The target is the HigA-family addiction module antidote protein from Lactobacillaceae.

Target sequence: MAKIPLPTIGEILQEEFMIPLSISPVALSKETTISLEQIDHILHNKLIINADISQQLGQVFHVSDNYFLKLQKDINNRKW

Starting antibody Fv, with each chain numbered sequentially: VH: EVQLVQSGAEVKKPGASVKVSCKASGYTFTDHFYHWVRQAPGQGLEWIGYIDAEYNMATYRRKFQGRVTMTADTSTSTVYMELSSLRSEDTAVYYCAREEFKSDSLGYWGQGTLVTVSS VL: DVQVTQSPSSLSASVGDRVTITCRSSQSLKPFRYLNELSWYLHKPGKAPQLLIYEVSNRASGVPDRFSGSGSGTDFTLTISSLQPEDFATYYCQQSKPDPYTFGQGTKVEIK

Folding the sequences together gives this model.
């Protein structure tokens, strides 16, 4: 496999989900119980996504409850 | 040594439920995702879903949503799949499989459990 | 859902032949999703499936070097460089990202 660094979970959340759907951090916090500060920390890799956060993000972005949690674990397990 | 040992064959009538177990050994149970895959006679492999053993959280293929439940019991290192409202089309060999730590591939498989649904 | 379609559905070949099986996904696997790799499995009647290739081209432990995988985007290939009698089986590709995981319909390889 190439030596290209894996993306962070924050980069994926922003680039693959939020930006394409035009969902701002403020909008995301209003649709969830996740505070704006927590969202900022996730986007900057300062907060680990737990099961509750993963479930809420899955609901907003129409993916499974496990989706973001599994993706975070996949990235962490495959660290280059 | 990594092992996945499944419960024995089941014969069920239409409308019943079946619960298949898959006991893991030889490694840290909660480090892995566990998948269920089935094969009906004359058919290919069909993915059913997976469960995160750490959080007891499952994701199911849409076709099975509402009929399947997966659970993990960390005290016994066992995952379960329960399929309800059985029909003849659910006759298959059901496999559990462990996802690898560093890839999404299914490197270790249980021996399979034949579930027969007949009137 | 991403569909993966195998070709051919079956084939017959002689011992020593080079065999190629293709798998095509309905959607390209984008760079941010190179973790969404393609795997290949061997399945014989009465036995559990066996992982052959993971992440497109990596052989699983214990898999002979006659098995190789390649591809990118939507097109992926499993190659058996010199078919052996024990290679009689059905072969499946599987995509693993995004959810749901999906298997190809299978390719049955028969030895003449």
């Amino acid at each position: 496999m190439a030596k290209i660094p894996l993306p962070t979970i924050g980069e994926i959340l922003q680039e693959e989900f939020m930006i394409p759907l035009s969902i701002s951090p403020v909008a995301l916090s209003k649709e969830t119980t996740i505070s704006l500060e927590q969202i900022d920390h996730i986007l900057h890799n300062k907060l680990i996504i737990n099961a509750d956060i993963s479930q809420q993000l899955g609901q907003v972005f129409h993916v499974s409850d496990n989706y973001f949690l599994k993706l975070q674990k996949d990235i962490n397990n495959r660290k280059w | 040594e990594v092992q996945l040992v499944q419960s024995g064959a089941e014969v069920k009538k239409p409308g019943a439920s079946v619960k298949v177990s898959c006991k893991a050994s030889g490694y840290t149970f909660t480090d892995h995702f566990y998948h269920w895959v089935r094969q009906a006679p004359g058919q290919g492999l069909e993915w059913i879903g997976y469960i995160d053993a750490e959080y007891n959280m499952a994701t199911y293929r849409r076709k099975f949503q509402g009929r399947v439940t997966m659970t993990a019991d960390t005290s016994t290192s066992t995952v379960y799949m329960e399929l309800s409202s059985l029909r003849s089309e659910d006759t298959a060999v059901y496999y559990c499989a462990r996802e690898e730590f560093k890839s999404d591939s299914l490197g270790y498989w249980g021996q399979g459990t034949l579930v027969t649904v007949s009137s | 859902d991403v569909q993966v379609t195998q070709s051919p559905s079956s084939l017959s070949a002689s011992v020593g032949d080079r065999v190629t099986i293709t798998c095509r996904s309905s959607q390209s696997l984008k760079p941010f999703r190179y973790l969404n790799e393609l795997s290949w499995y061997l399945h014989k009647p009465g036995k559990a499936p066996q992982l052959l290739i993971y992440e497109v081209s990596n052989r699983a432990s214990g898999v002979p070097d006659r098995f190789s995988g390649s591809g990118s985007g939507t097109d992926f290939t499993l190659t058996i460089s010199s078919l052996q009698p024990e290679d009689f089986a059905t072969y499946y590709c599987q995509q693993s990202k995004p959810d749901p995981y999906t298997f190809g319909q299978g390719t049955k390889v028969e030895i003449k």

All structures and binding effects described here are predicted by computation, and none is measured.

## Mutant 1

Light-chain glutamate 55 to tyrosine replaces a CDR-L2 residue that forms a salt bridge with target Arg78. The mutant ranks lower than the starting design, which remains the reference. No reliable binding geometry emerges, but a likely cause is that neutral tyrosine cannot balance the arginine's charge.

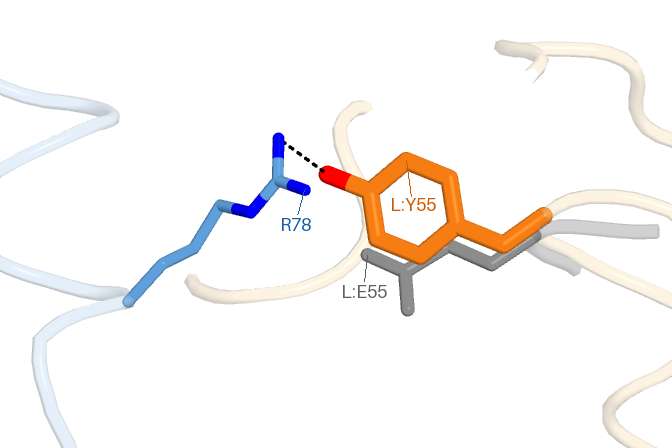
Light-chain glutamate 55 to tyrosine beside target Arg78, with the old side chain in gray, the new in orange and the target in blue. Each close-up shows one of several predicted models, with close polar atoms joined by dashes; the description keeps to bonds found in a majority of the models.

## Mutant 2

Heavy-chain glutamate 99 to tryptophan and serine 103 to aspartate accompany light-chain tyrosine 34 to tryptophan. In the reference, the glutamate pairs with target Lys70 near target Asp74, the serine grazes target Arg78, and the tyrosine rests on target Leu6. The combination comes out far behind in the prediction. Its placement is uncertain; the lost charge pair and the added bulk are both plausible causes.

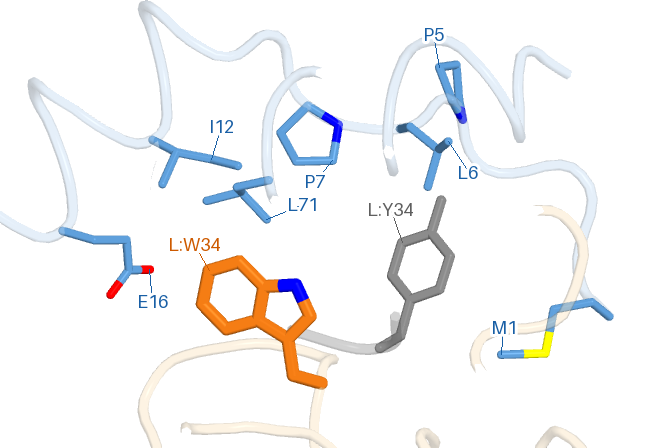
Light-chain tyrosine 34 to tryptophan, overlaid on the reference pose, among target residues including Leu6, Pro7, Ile12 and Glu16.

## Mutant 3

Light-chain glutamate 55 to tryptophan puts a larger ring in place of the acid paired with target Arg78. This edit is expected to reduce affinity sharply. Although the new contacts cannot be assigned, the tyrosine and tryptophan results together suggest that this position needs its charge, has little room for a ring, or both.

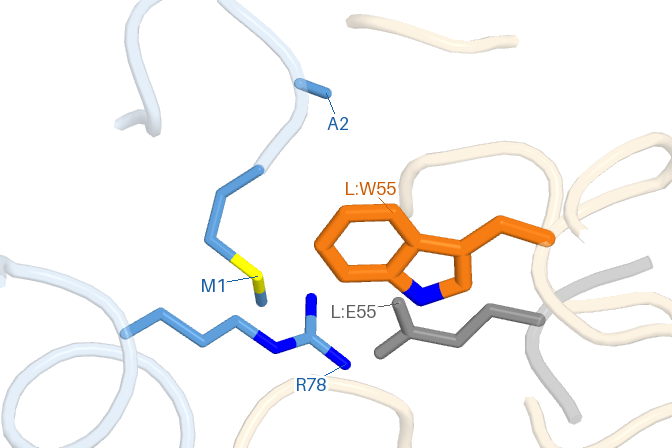
Light-chain glutamate 55 to tryptophan with target Met1, Ala2 and Arg78.

## Mutant 4

Heavy-chain lysine 102 to arginine and aspartate 104 to asparagine alter CDR-H3. The lysine makes a backbone hydrogen bond to target Arg78, while the aspartate pairs with target Lys70 close to the like charge of target Asp74. The mutant ranks lower than the reference. With no dependable model of the complex, the cost cannot be traced to either edit.

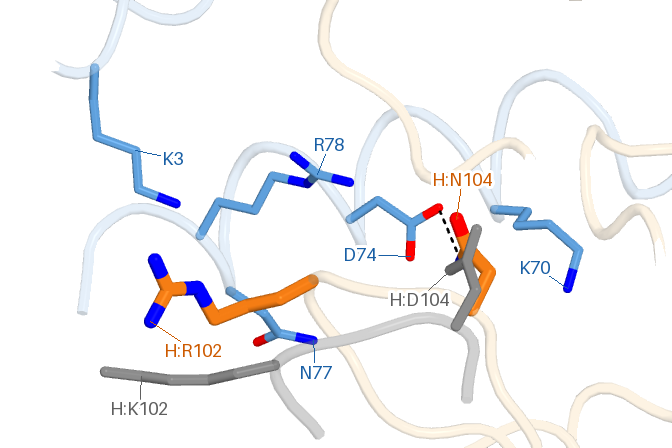
Heavy-chain lysine 102 to arginine and aspartate 104 to asparagine near target Lys70, Asp74, Asn77 and Arg78.

## Mutant 5

Heavy-chain tyrosine 55 to glutamate removes a CDR-H2 ring that lies against target Ala51 and Leu69. The mutant comes out ahead in the prediction and becomes the reference. Glutamate still touches target Leu69. Its charge may suit nearby target Lys73, although no new salt bridge appears, so the contacts alone do not explain the gain.

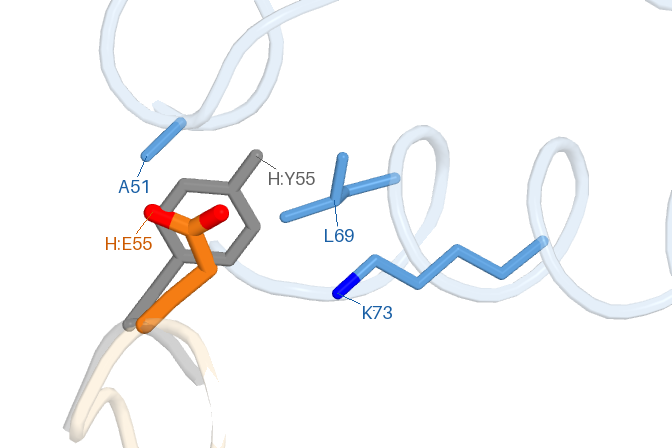
Heavy-chain tyrosine 55 to glutamate with target Ala51, Leu69 and Lys73.

## Mutant 6

The heavy-chain edits are glutamate 55 to tryptophan, threonine 59 to serine and lysine 102 to tyrosine. On the target, the glutamate touches Leu69, the threonine contacts Ser64 and hydrogen-bonds to Asn66, and the lysine makes backbone-mediated hydrogen bonds with Arg78 and Trp80. A large reduction in affinity is expected. The bound arrangement is unresolved, though the new rings may crowd the interface and serine lacks threonine's methyl group for packing.

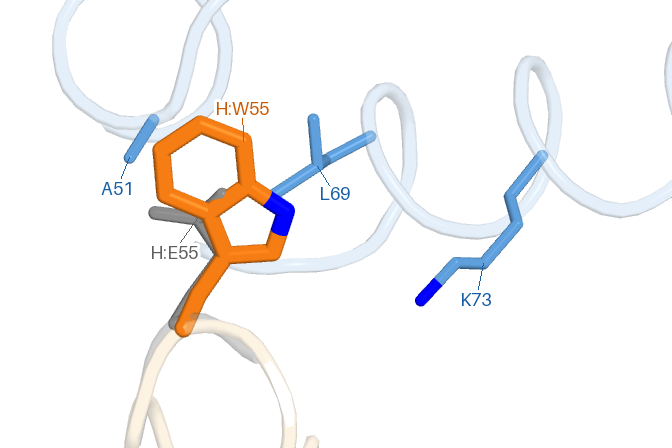
Heavy-chain glutamate 55 to tryptophan with target Ala51, Leu69 and Lys73.

## Mutant 7

Heavy-chain tyrosine 50 to arginine and aspartate 52 to arginine join light-chain tyrosine 101 to alanine. The old residues respectively lie against target Asn66 and Lys70, pair with target Lys73, and hydrogen-bond to target Lys70. This set ranks far lower. It cannot be placed reliably, perhaps because the arginines bring positive charge toward the target's lysines while removing their partners.

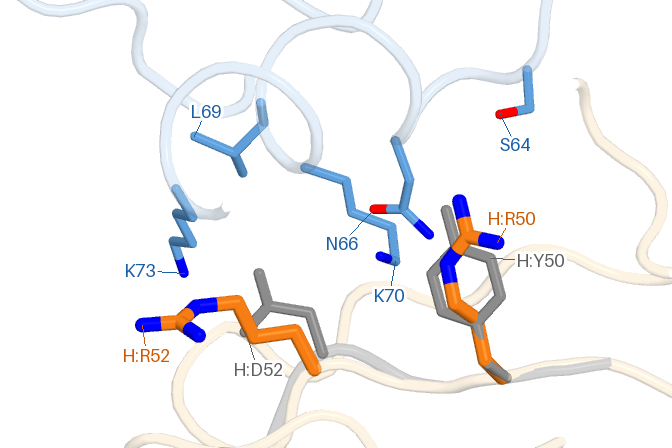
Heavy-chain tyrosine 50 and aspartate 52 to arginine, overlaid on the reference pose, near target Asn66, Lys70 and Lys73.

## Mutant 8

Heavy-chain tyrosine 50 to arginine is paired with heavy-chain aspartate 104 to phenylalanine. The tyrosine contacts target Asn66 and Lys70, and the aspartate, close to target Asp74, now forms salt bridges with target Lys70 and Arg78. The prediction puts the mutant far behind.

The binder shifts, leaving the arginine against target Asn66 and the phenylalanine against target Tyr67 and Lys70. Elsewhere it gains packing at target Ser64, Asn66 and Tyr67 but gives some up at Asp65, Leu69 and Lys73. The new packing probably cannot make up for the lost charge pairing.

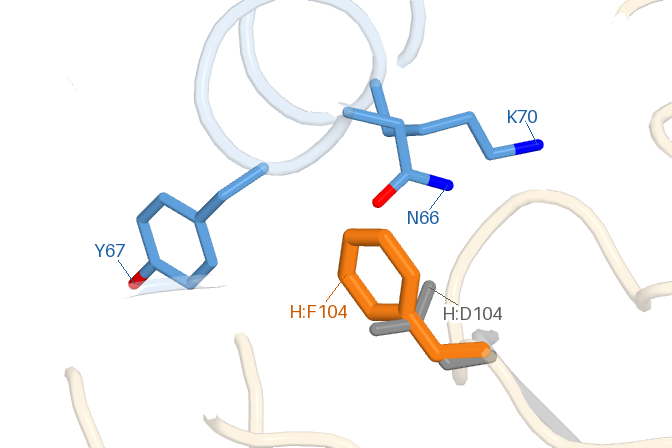
Heavy-chain aspartate 104 to phenylalanine, with the reference binder overlaid on the new pose, near target Asn66, Tyr67 and Lys70.

## Mutant 9

Heavy-chain methionine 57 to leucine accompanies light-chain aspartate 99 to leucine and tyrosine 101 to glutamate. The methionine lies across target Ala51, Gln55, Asp65 and Asn66, with a backbone hydrogen bond to the last. The aspartate hydrogen-bonds to target Ser64 and touches Tyr67, and the tyrosine hydrogen-bonds to target Lys70. Together the edits are expected to reduce affinity greatly. No trustworthy complex results; lost polar contacts or a poorer fit of branched leucine could be responsible.

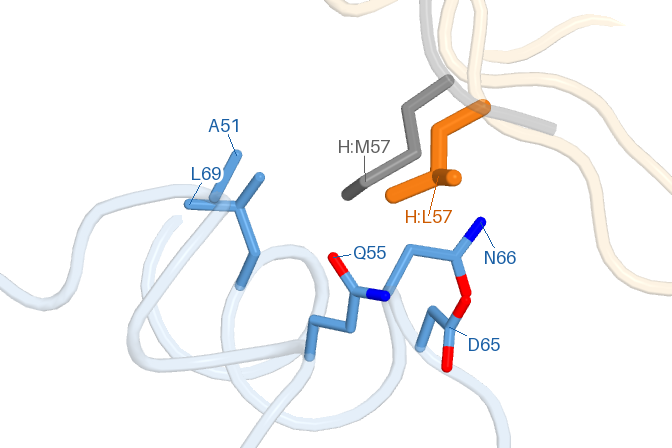
Heavy-chain methionine 57 to leucine among target Ala51, Gln55, Asp65, Asn66 and Leu69.

## Mutant 10

Heavy-chain lysine 102 to valine and light-chain phenylalanine 32 to proline replace, respectively, a hydrogen-bonding partner of target Arg78 and Trp80 and a ring against target Glu16. The pair ranks much lower. Its contacts are uncertain, but both new residues restrict the backbone and may distort their loops.

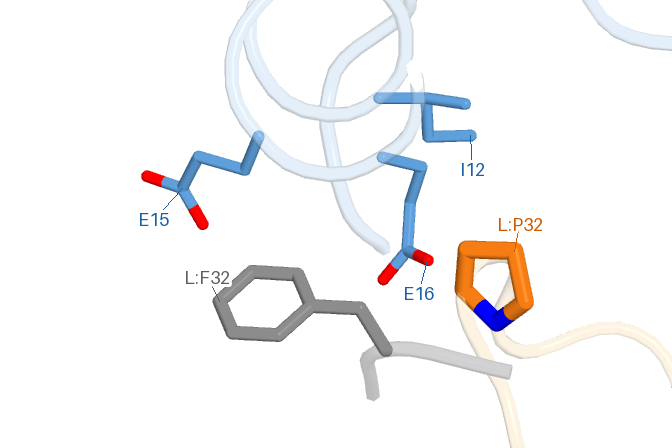
Light-chain phenylalanine 32 to proline, overlaid on the reference pose, near target Ile12, Glu15 and Glu16.

## Mutant 11

Heavy-chain phenylalanine 101 to lysine comes with light-chain proline 98 to isoleucine. The phenylalanine meets target Asn77 through packing and a backbone hydrogen bond, and the CDR-L3 proline touches target Tyr67. These edits are expected to enhance affinity, and both enter the reference.

The new residues keep those contacts, while light-chain Tyr101 loses its hydrogen bond to target Lys70. Lysine may better suit polar surroundings, and isoleucine may fit the target's ring more closely, but the contacts do not settle which edit helps.

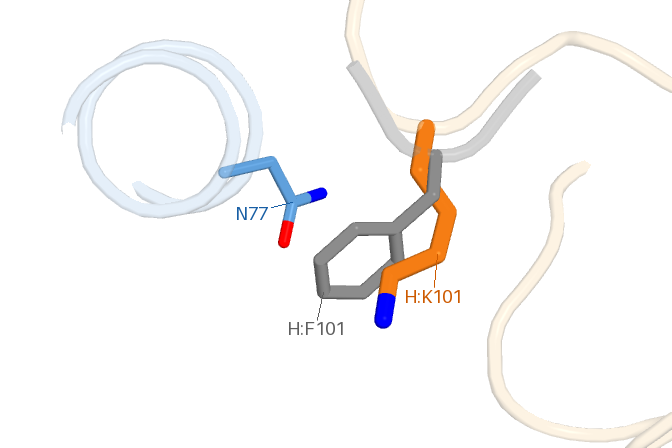
Heavy-chain phenylalanine 101 to lysine beside target Asn77.

## Mutant 12

Light-chain lysine 30 to serine shortens a CDR-L1 residue with no persistent target contact. The mutant ranks about level with the reference and is not kept. Serine also stays clear of the target. The hydrogen bond from heavy-chain Tyr50 to target Asn66 and the salt bridge from light-chain Arg33 to target Glu11 disappear, apparently at little cost.

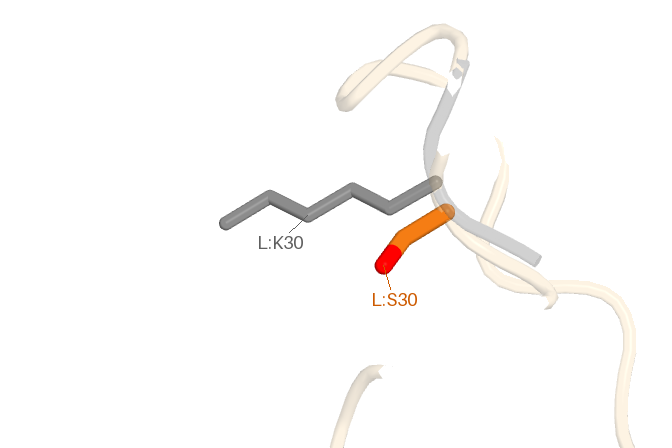
Light-chain lysine 30 to serine, with no target residue near enough to draw.

## Mutant 13

Heavy-chain aspartate 104 to asparagine is combined with light-chain leucine 29 to isoleucine. The aspartate bridges target Lys70 and Arg78 beside Asp74, whereas the leucine has no lasting contact. Predicted affinity is essentially unchanged, and the reference stands.

Asparagine hydrogen-bonds to target Asp74 and Arg78, isoleucine remains off the interface, and some other contacts rearrange. Relief of repulsion between the acids may roughly offset the lost salt bridges.

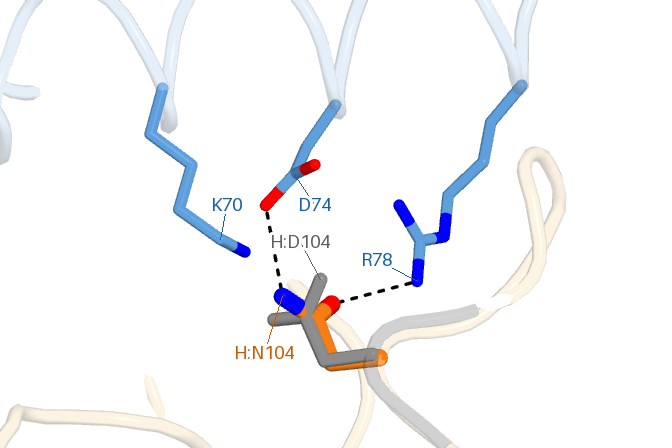
Heavy-chain aspartate 104 to asparagine with target Lys70, Asp74 and Arg78.

## Mutant 14

Heavy-chain aspartate 104 to asparagine, at the same charged patch, now joins light-chain asparagine 36 to aspartate and proline 100 to glutamine. Neither old light-chain residue touches the target consistently. The mutant ranks higher, and all three edits pass into the reference.

Heavy-chain Asn104 again hydrogen-bonds to target Asp74 and Arg78, and the new light-chain residues make no stable contact. Light-chain Ile98 reaches target Leu71, light-chain Tyr101 regains target Lys70, and heavy-chain Met57 touches target Gln55, while some contacts with target Glu11, Glu16 and Asn66 lapse. Comparison with mutant 13 suggests that one or both light-chain edits help indirectly, perhaps through loop shape.

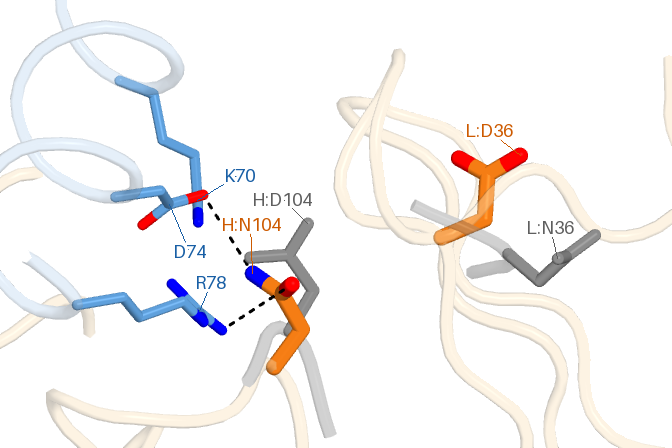
Heavy-chain aspartate 104 to asparagine and light-chain asparagine 36 to aspartate with target Lys70, Asp74 and Arg78.

## Mutant 15

Heavy-chain glutamate 99 to glutamine and light-chain tyrosine 101 to aspartate alter residues that hold target Lys70 by a salt bridge and a hydrogen bond, respectively. The glutamate also lies near target Asp74. The mutant comes out behind in the prediction.

Glutamine hydrogen-bonds to the lysine, but the short aspartate makes no sustained contact, and heavy-chain Asn104 loses target Asp74. A looser hold on target Lys70 probably outweighs both the reduced repulsion and a new salt bridge from heavy-chain Glu55 to target Lys73.

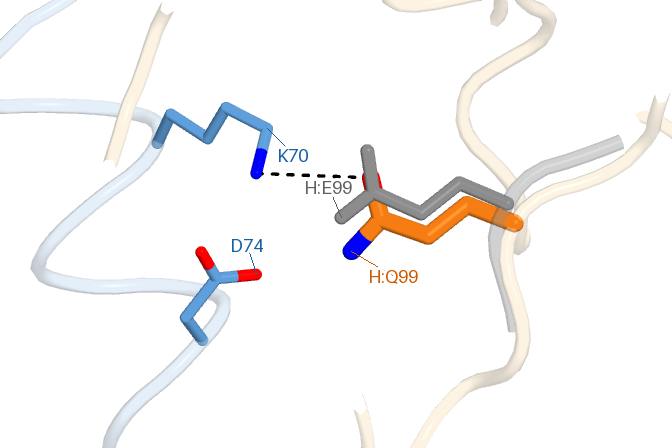
Heavy-chain glutamate 99 to glutamine with target Lys70 and Asp74.

## Mutant 16

Light-chain glutamate 37 to serine removes an acid that only brushes target Arg78. The prediction shows no appreciable change, so the reference is retained. Serine does not engage the target, suggesting that the original contact contributes little.

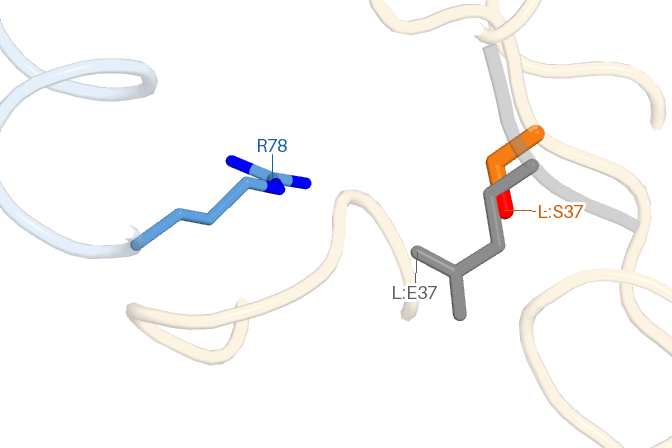
Light-chain glutamate 37 to serine near target Arg78.

## Mutant 17

Heavy-chain phenylalanine 33 to tryptophan and light-chain leucine 35 to tryptophan enlarge residues in CDR-H1 and CDR-L1. The phenylalanine lies along target Lys70 and Lys73, and the leucine sits among target Leu6, Asp74, Ile75 and Arg78. The edits are expected to reduce affinity and are not kept.

Heavy-chain Trp33 contacts target Asn66 and Lys70, light-chain Trp35 contacts target Leu71 and Ile75, and heavy-chain Lys102 loses its backbone hydrogen bond to target Arg78. One or both rings may be too large for the original fit.

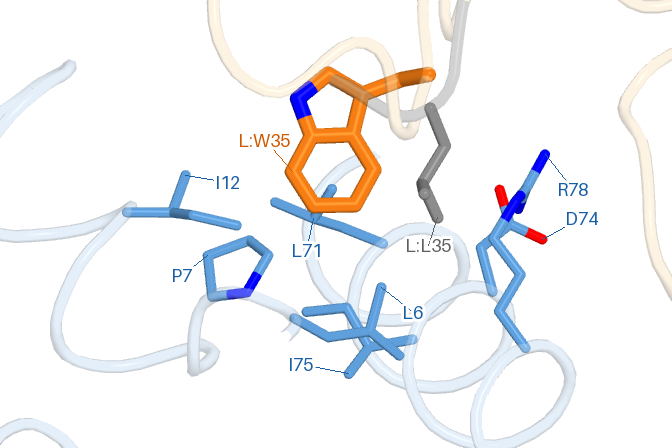
Light-chain leucine 35 to tryptophan among target residues including Leu6, Leu71, Asp74, Ile75 and Arg78.

## Final design and target preferences

Mutant 14 is the best design overall, ranking far higher than the start with a confidently predicted interface. It carries heavy-chain tyrosine 55 to glutamate, phenylalanine 101 to lysine and aspartate 104 to asparagine, plus light-chain asparagine 36 to aspartate, proline 98 to isoleucine and proline 100 to glutamine.

Final sequence: VH: EVQLVQSGAEVKKPGASVKVSCKASGYTFTDHFYHWVRQAPGQGLEWIGYIDAEENMATYRRKFQGRVTMTADTSTSTVYMELSSLRSEDTAVYYCAREEKKSNSLGYWGQGTLVTVSS VL: DVQVTQSPSSLSASVGDRVTITCRSSQSLKPFRYLDELSWYLHKPGKAPQLLIYEVSNRASGVPDRFSGSGSGTDFTLTISSLQPEDFATYYCQQSKIDQYTFGQGTKVEIK

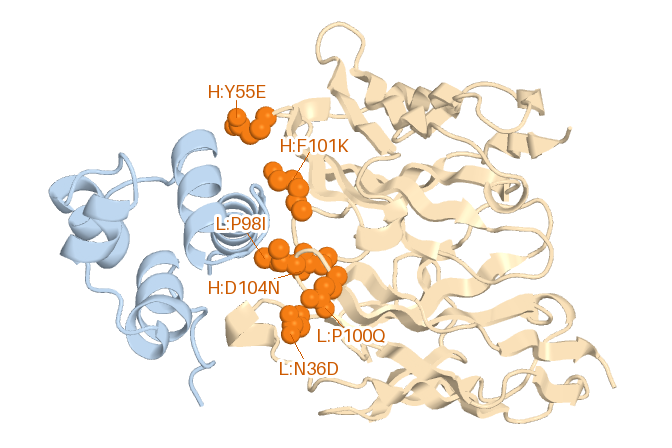
The final complex, with the target in pale blue, the binder in pale orange and side chains that differ from the start as orange spheres.

The predictions favor a binder that complements the charges along the target's helical stretch from Asn66 to Arg78. Heavy-chain Asp52 and Glu54 pair with target Lys73, while heavy-chain Glu99 and light-chain Tyr101 hold target Lys70. A neutral amide at heavy-chain position 104 accommodates both target Asp74 and Arg78, although it is not shown to help alone. Toward the edges, light-chain Arg33, Tyr34 and Asp99 supply polar partners for target Glu15, Glu16 and Ser64.

The favored packing places heavy-chain Phe33 and Tyr50 against target Lys70, and flexible heavy-chain Met57 beside target Ala51 and Asn66. Aliphatic light-chain Leu35 and Ile98 cover target Leu6, Ile75, Tyr67 and Leu71. At position 55 of either antibody chain, glutamate is preferred to the aromatic residues tried.

On the less direct evidence of combined edits, the predictions disfavor arginines facing the target's lysines, weakening both heavy-chain Glu99 and light-chain Tyr101 as partners of target Lys70, replacing heavy-chain Lys102, and introducing tryptophan at existing contacts.